The target was the protein-export protein SecB from Gammaproteobacteria.

Target sequence: MAEQETSPGTGDGLDTSVKTQLAIKRVYVKDVSFEVPLGVEAFTRQWQPRVNQDIATEVHKLTDDQYEVVLKITISVQEEDQVVCLVEVQQAGIFLVESADPESLAKILNTQCPAILFPYARELIDNLAVRGTFPALMLPPVNFEAIFEQALVEQGENPGGSQQSQTLN

Starting nanobody binder, numbered sequentially along the chain: QVQLQESGGGLVQPGGSLRLSCIASGRTLIRADMGWFRQVPGKERTFVSGINGRDGSTYYVNSVKGRFTISRDRAKNTVYLQMNSLKPEDTAVYYCAAKDTFFDKDYWGQGTQVTVSS

Co-folded model of the target and the binder:
Amino acid sequence: MAEQETSPGTGDGLDTSVKTQLAIKRVYVKDVSFEVPLGVEAFTRQWQPRVNQDIATEVHKLTDDQYEVVLKITISVQEEDQVVCLVEVQQAGIFLVESADPESLAKILNTQCPAILFPYARELIDNLAVRGTFPALMLPPVNFEAIFEQALVEQGENPGGSQQSQTLN
Amino acid sequence: QVQLQESGGGLVQPGGSLRLSCIASGRTLIRADMGWFRQVPGKERTFVSGINGRDGSTYYVNSVKGRFTISRDRAKNTVYLQMNSLKPEDTAVYYCAAKDTFFDKDYWGQGTQVTVSS
């Protein structure tokens, strides 16, 4: 009968696959804006804000295994249905993702990469708020895996609904 | 879930005035491009007026220039259309629209009827 006692791990037993690797090539701000639509009236009110956070991730393939990931965040601070201040940030990074199958690649780019970018965006948002003489917002961590999983479901049911909105404070 | 809510439509005589309002809820859209479209039954929806979200530039179709004025209150997340010197040909369903260029999403309201007749 066929010989199957050749040494286990010879050829088939050796792990010849290269493990998936993620490297950060660059982290940068792509765009930012800060507004105080309420104007000076913002400074005469009690600070009892409602904070709305809207987050989305975009991915752009560059070359080979390099990708630009853009974390887009809008923070709206409201009192009595009026916008006190608005911050919009596009926090970006260039990532190298090697040896990933398509499903793993999509997950890495839409979960791990924005999670790496988020602390940079949070720091910028807090700095802008403080420069506007508002308290730092100290945004809580974001579950990007949940956002990604919800976006996949919504693409199957309603393709325009991939953005997450959250009310804070 | 973003919603645009129009109000201010109704029946008016030729030469009269109406003011349409559009309030965005569910998310702040003060930097979105916003505008008004209208639709006559049996015809396609057509552009009426718009306001650029970033620089506030206003645009009008030729048939309404000088009669209609678009404006917005950024703190109230609201856009307005002041319609003066109304004509029977202005009769239509008026829709509020927003183009959120930051998240690349478009939104439409449900429409409000404007009827101009003697």

All structures and effects reported here were computed, and however plausible, they remain predictions that no measurement has verified.

The first candidate carried R31K in CDR1 of the binder, and the calculation was essentially indifferent to it. Arginine had formed salt bridges with target E35 and E88 while resting against L86. Lysine still touched these residues and kept the bridge to E88, but exchanged the bridge to E35 for a hydrogen bond with target S33. Binder R27 also gained a bridge to E88. Either positive side chain seemed to suit this acidic patch, and the starting design remained the parent sequence.

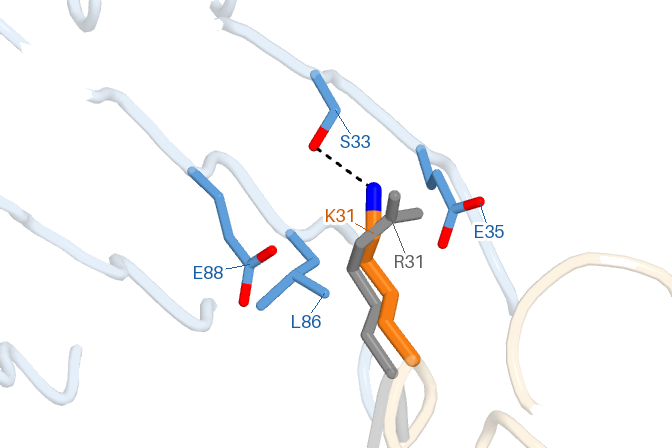
R31K is shown with the old side chain in gray, the new one in orange, and target S33, E35, L86 and E88 in blue. Each close-up shows one of several predicted models, with close polar atoms joined by dashes; only those that persist from model to model count as bonds in the text.

D104L, in CDR3, was disfavored by the calculation. The aspartate lay near target E58, so removing its negative charge might have relieved a repulsion, yet the leucine variant could not be placed reliably on the target. The contacts did not explain this result, although a hydrophobic side chain may have been ill suited to such charged surroundings. D104 was retained.

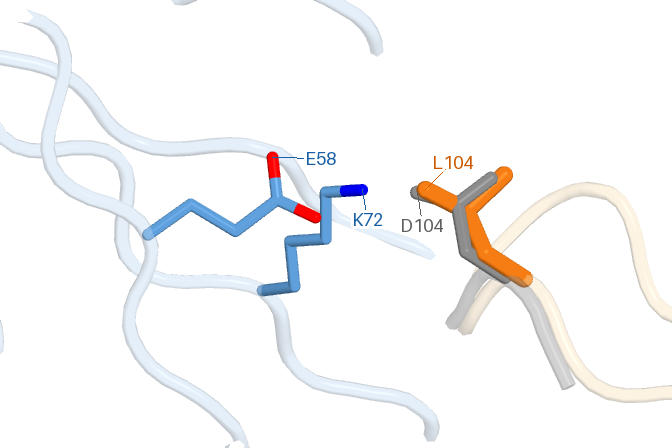
D104L is shown beside target E58 and K72.

The CDR1 mutation T28P was expected to enhance affinity. Threonine had hydrogen-bonded to target S76 and Q78 and leaned against V83, whereas proline lay against the same residues without hydrogen bonds. Elsewhere, binder R31 gained contact with target S33 and lost close packing with E88, and binder K105 formed a hydrogen bond to target Q163. Because proline restricts the backbone, it may have held the loop in a shape that fitted this surface. The candidate became the parent sequence.

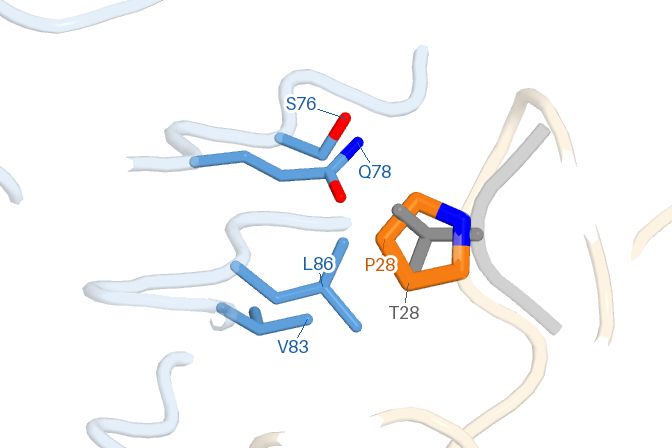
T28P is shown with target S76, Q78, V83 and L86.

For I30Y, also in CDR1, the calculation predicted a large reduction in affinity. Isoleucine had nestled against target P37 and L86, but with tyrosine no dependable binding arrangement emerged. A long aromatic side chain ending in a hydroxyl was probably a poor match for this small nonpolar patch, and the mutation was discarded.

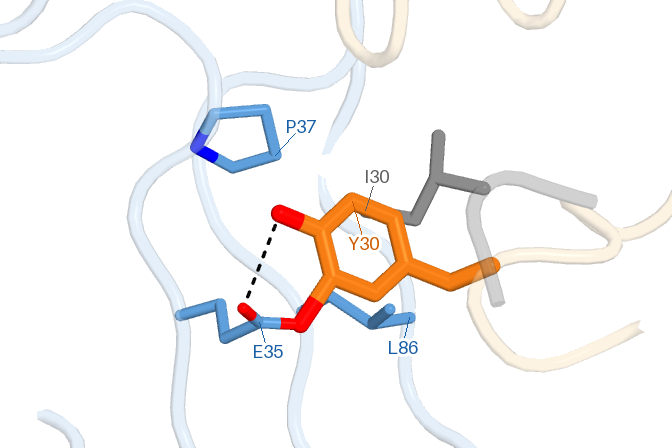
I30Y is shown with target E35, P37 and L86.

P28Y was strongly disfavored by the calculation. Proline had fitted closely against target S76, Q78 and V83, and its replacement left the position of the binder uncertain. Tyrosine both added bulk and freed the backbone, and either change could have disturbed the fit of CDR1. The parent sequence was unchanged.

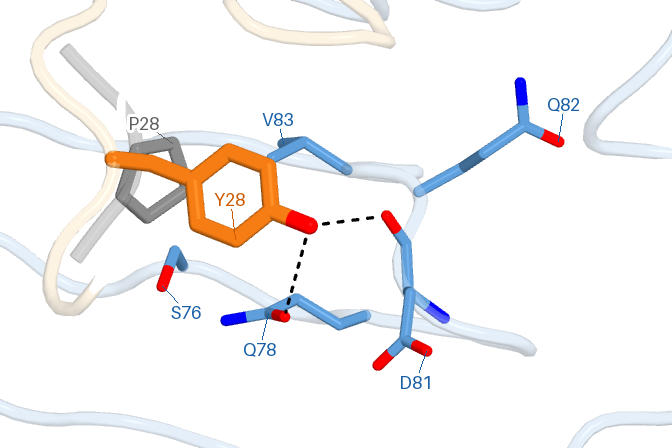
P28Y is shown among target S76, Q78, D81, Q82 and V83.

A smaller substitution at the same position, P28N, was likewise expected to reduce affinity sharply. Asparagine could in principle have hydrogen-bonded to target S76 or Q78, but the model settled on no credible complex to replace the one made with proline. Bulk alone was therefore an unlikely explanation, and the shape or rigidity of the ring appeared to matter. P28 stayed in place.

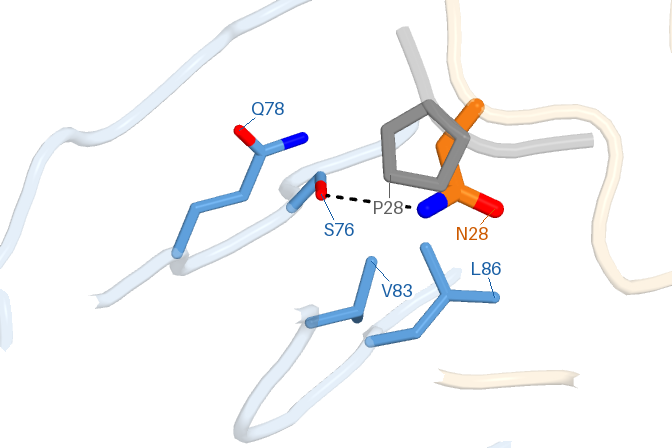
P28N is shown with target S76, Q78, V83 and L86.

In CDR3, the calculation weighed heavily against F102W. Phenylalanine had lain across target K72, I73, E88, V89 and Q90, with its backbone hydrogen-bonded to K72. Tryptophan preserved the aromatic character but yielded no trustworthy docked structure, perhaps because its larger ring system could not be accommodated between these strands. It was not carried forward.

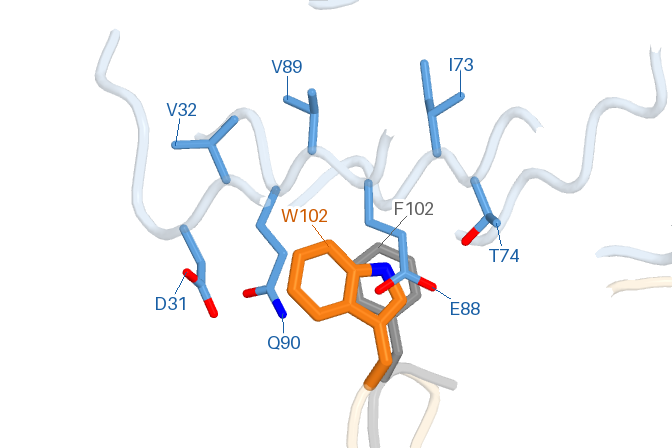
F102W is shown with target D31, V32, I73, T74, E88, V89 and Q90.

The candidate bearing F102S was expected to lose much of its affinity. Here too the binding geometry became uncertain. Serine was presumably too short to span the surface that phenylalanine had covered, from target K72 to Q90, or to compensate with polar contacts of its own. The parent sequence kept F102.

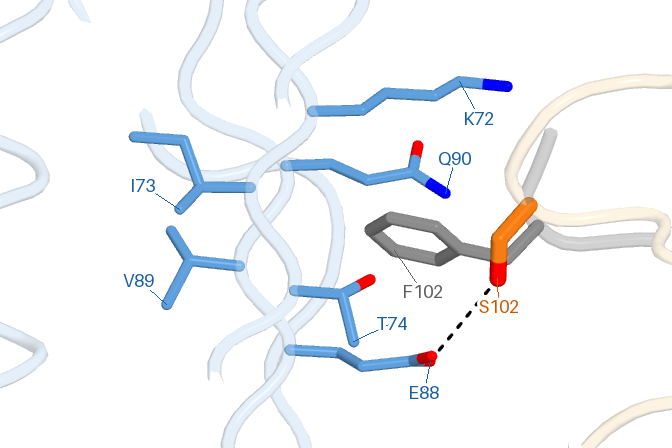
F102S is shown with target K72, I73, T74, E88, V89 and Q90.

F102Q was favored by the calculation. Glutamine preserved the backbone hydrogen bond to target K72 and the contact with E88, and replaced the rest of the aromatic packing with hydrogen bonds to the backbone of target I73 and V89 and to T74 and Q90. Binder R31 also regained close packing with E88. The site thus appeared to offer polar partners that an amide, able both to donate and to accept hydrogen bonds, could satisfy. Glutamine had a reach that serine lacked, without the bulk of tryptophan. This candidate became the parent sequence.

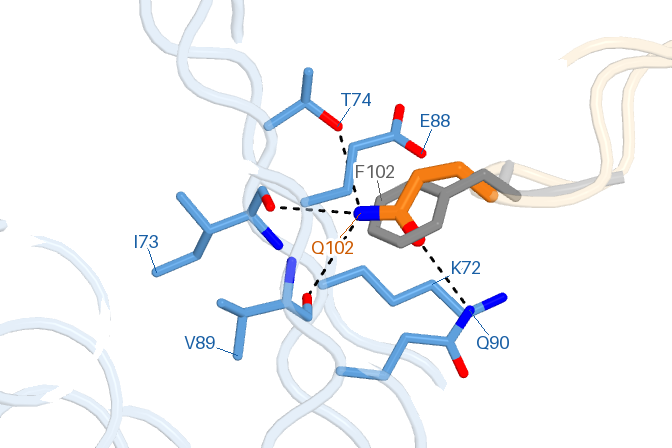
F102Q is shown with target K72, I73, T74, E88, V89 and Q90.

Expected affinity was about the same after K105T, in CDR3. Lysine had hydrogen-bonded to target Q163, whereas the shorter threonine made no persistent contact with the target. That bond, made to a residue near the end of the target chain, seemed to contribute little. With no advantage to the mutation, K105 was kept.

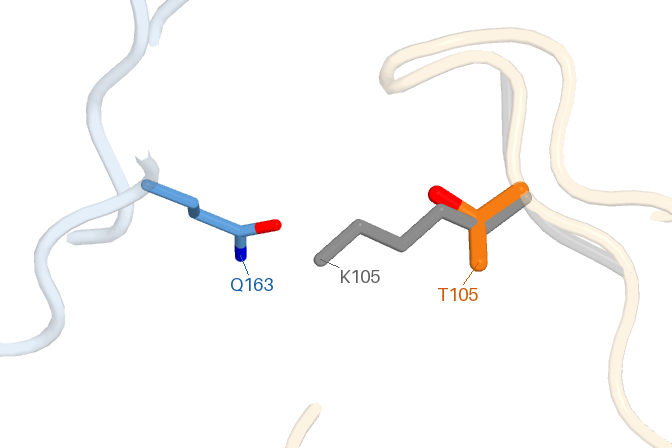
K105T is shown near target Q163.

The calculation favored I30L in CDR1. Leucine maintained the contacts of isoleucine with target P37 and L86, and touched E35 in place of V83. Neighboring binder R31 meanwhile lost close packing with target E35 and E88. Moving the branch point one carbon farther from the backbone may have improved the fit while keeping the side chain aliphatic and smaller than tyrosine. L30 was incorporated into the parent sequence.

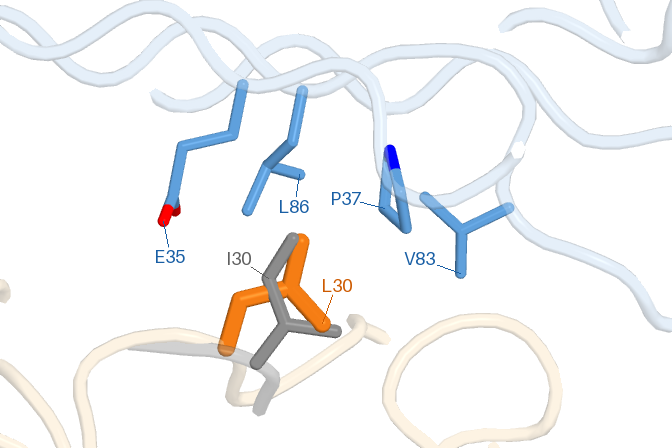
I30L is shown with target E35, P37, V83 and L86.

T101K, in CDR3, was neither favored nor disfavored by the calculation. Threonine only grazed target Q90, and lysine did the same. The added length and positive charge found no new partner, consistent with a position at the margin of the interface, and the parent sequence retained T101.

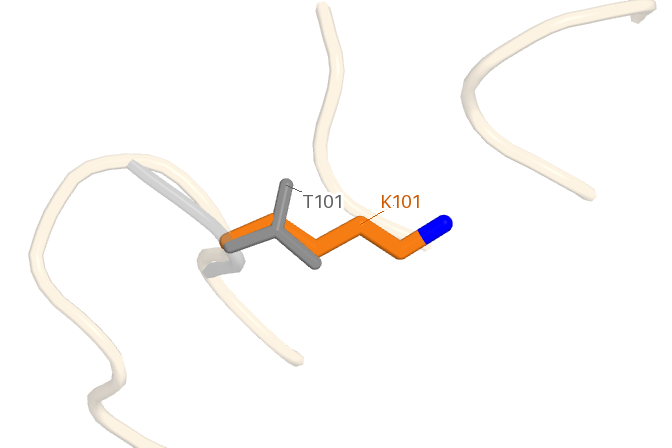
T101K is shown alone, with no target residue close enough to be drawn.

A marked fall in affinity was predicted for the CDR1 mutation R27Y. Arginine had rested against target D54 and T74. Tyrosine kept these contacts and added hydrogen bonds to T74 and E88, while binder L30 lost contact with target E35. The contacts alone did not account for so large a penalty. One possibility was that a positive charge near the acidic target D54 and E88 mattered more than the new bonds. R27 was retained.

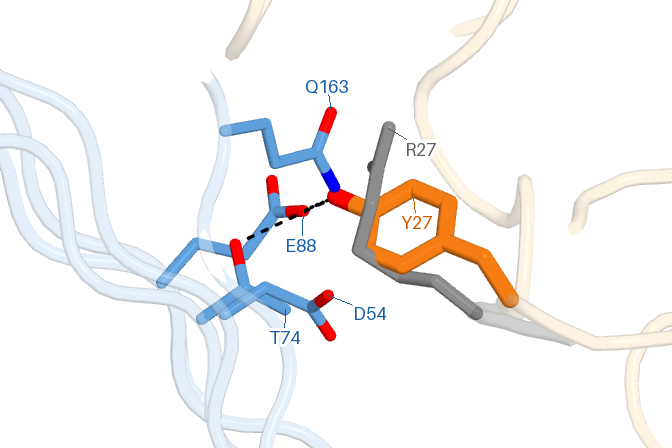
R27Y is shown with target D54, T74, E88 and Q163.

P28T, which returned the starting residue to CDR1, was strongly disfavored by the calculation. Proline had been seated against target S76, Q78, V83 and L86. Threonine restored the hydrogen bonds to S76 and Q78 and still touched V83 and L86, but the surrounding contacts shifted. Binder R27 gained a salt bridge to target D54 and lost contact with T74, binder R31 moved against target E88, and binder L30 lost contact with target E35. The preference for proline over threonine, asparagine and tyrosine suggested that loop shape outweighed hydrogen bonding here, and P28 was kept.

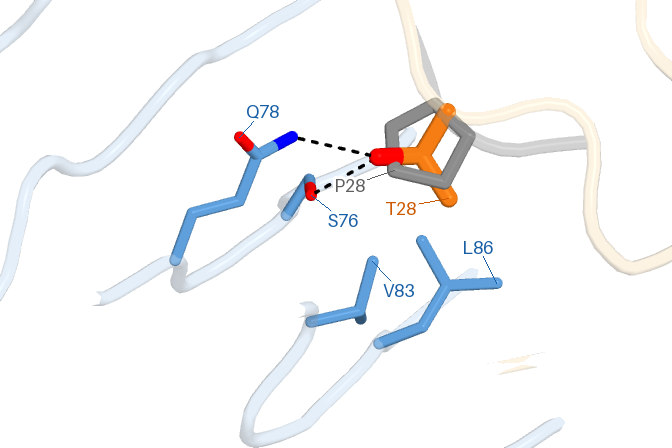
P28T is shown with target S76, Q78, V83 and L86.

The reversion Q102F in CDR3 was expected to reduce affinity substantially. Phenylalanine recovered its broad contact with target K72, I73, E88, V89 and Q90 and kept the backbone hydrogen bond, but could not reproduce the side-chain hydrogen bonds of glutamine. Binder P28 also lost contact with target L86. Although binder D100 no longer lay near the like charge of target E88, any relief was evidently insufficient. The result supported the inference that this site preferred a polar network to aromatic packing, and Q102 remained.

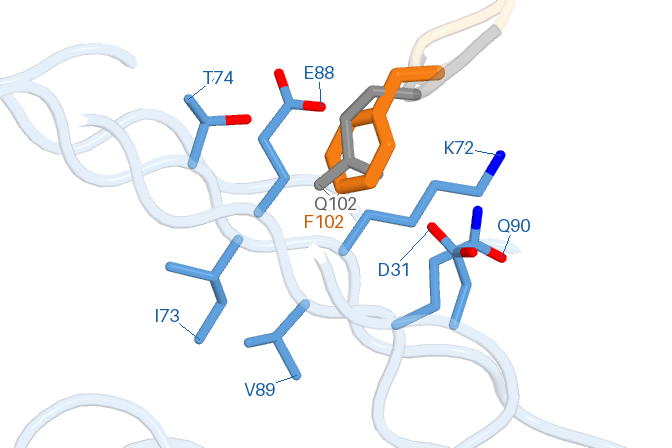
Q102F is shown with target D31, K72, I73, T74, E88, V89 and Q90.

The best design overall therefore carried T28P+I30L+F102Q. It was strongly favored over the starting nanobody by the calculation, and its interface was predicted with confidence.

Final sequence: QVQLQESGGGLVQPGGSLRLSCIASGRPLLRADMGWFRQVPGKERTFVSGINGRDGSTYYVNSVKGRFTISRDRAKNTVYLQMNSLKPEDTAVYYCAAKDTQFDKDYWGQGTQVTVSS

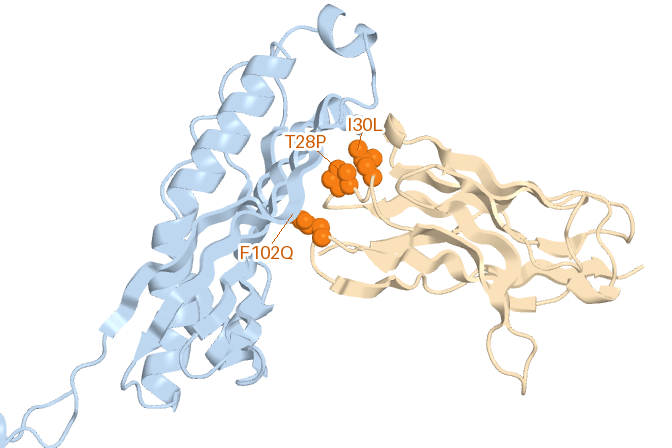
The final complex is shown with the target in pale blue, the binder in pale orange, and the side chains that differ from the start as orange spheres.

Taken together, the predictions favored a binder that engaged the strands of SecB through CDR1 and CDR3. In CDR1, they favored proline at position 28, against target S76, Q78, V83 and L86, and a medium-sized aliphatic residue at position 30, preferably leucine, against target P37 and L86. Arginine was preferred to tyrosine at binder position 27. Position 31 accepted either arginine or lysine, and in the final model its arginine bridged to target D31 and E88.

In CDR3, the predictions favored glutamine at position 102, where an amide of suitable length could bond to both backbone and side-chain groups of the target. Aspartate was preferred to leucine at position 104, and it ultimately formed a salt bridge with target K72 despite the nearby E58. Binder positions 101 and 105 tolerated the substitutions tried. Other contacts persisted but were never tested by mutation: binder F103 lay against target D54, A56, K72 and T74, framework R74 bridged to target E35, and framework A75 touched target P37 and L38 while pairing with the backbone of V83.

The changes to avoid, according to the calculation, were tyrosine at binder positions 27 or 30, loss of the proline at 28, a very short or aromatic side chain at 102, and leucine at 104. Additional hydrogen bonds were favored at position 102 but not at 27 or 28, so their predicted value appeared to depend on preserving the shape and charge that suited each part of the target.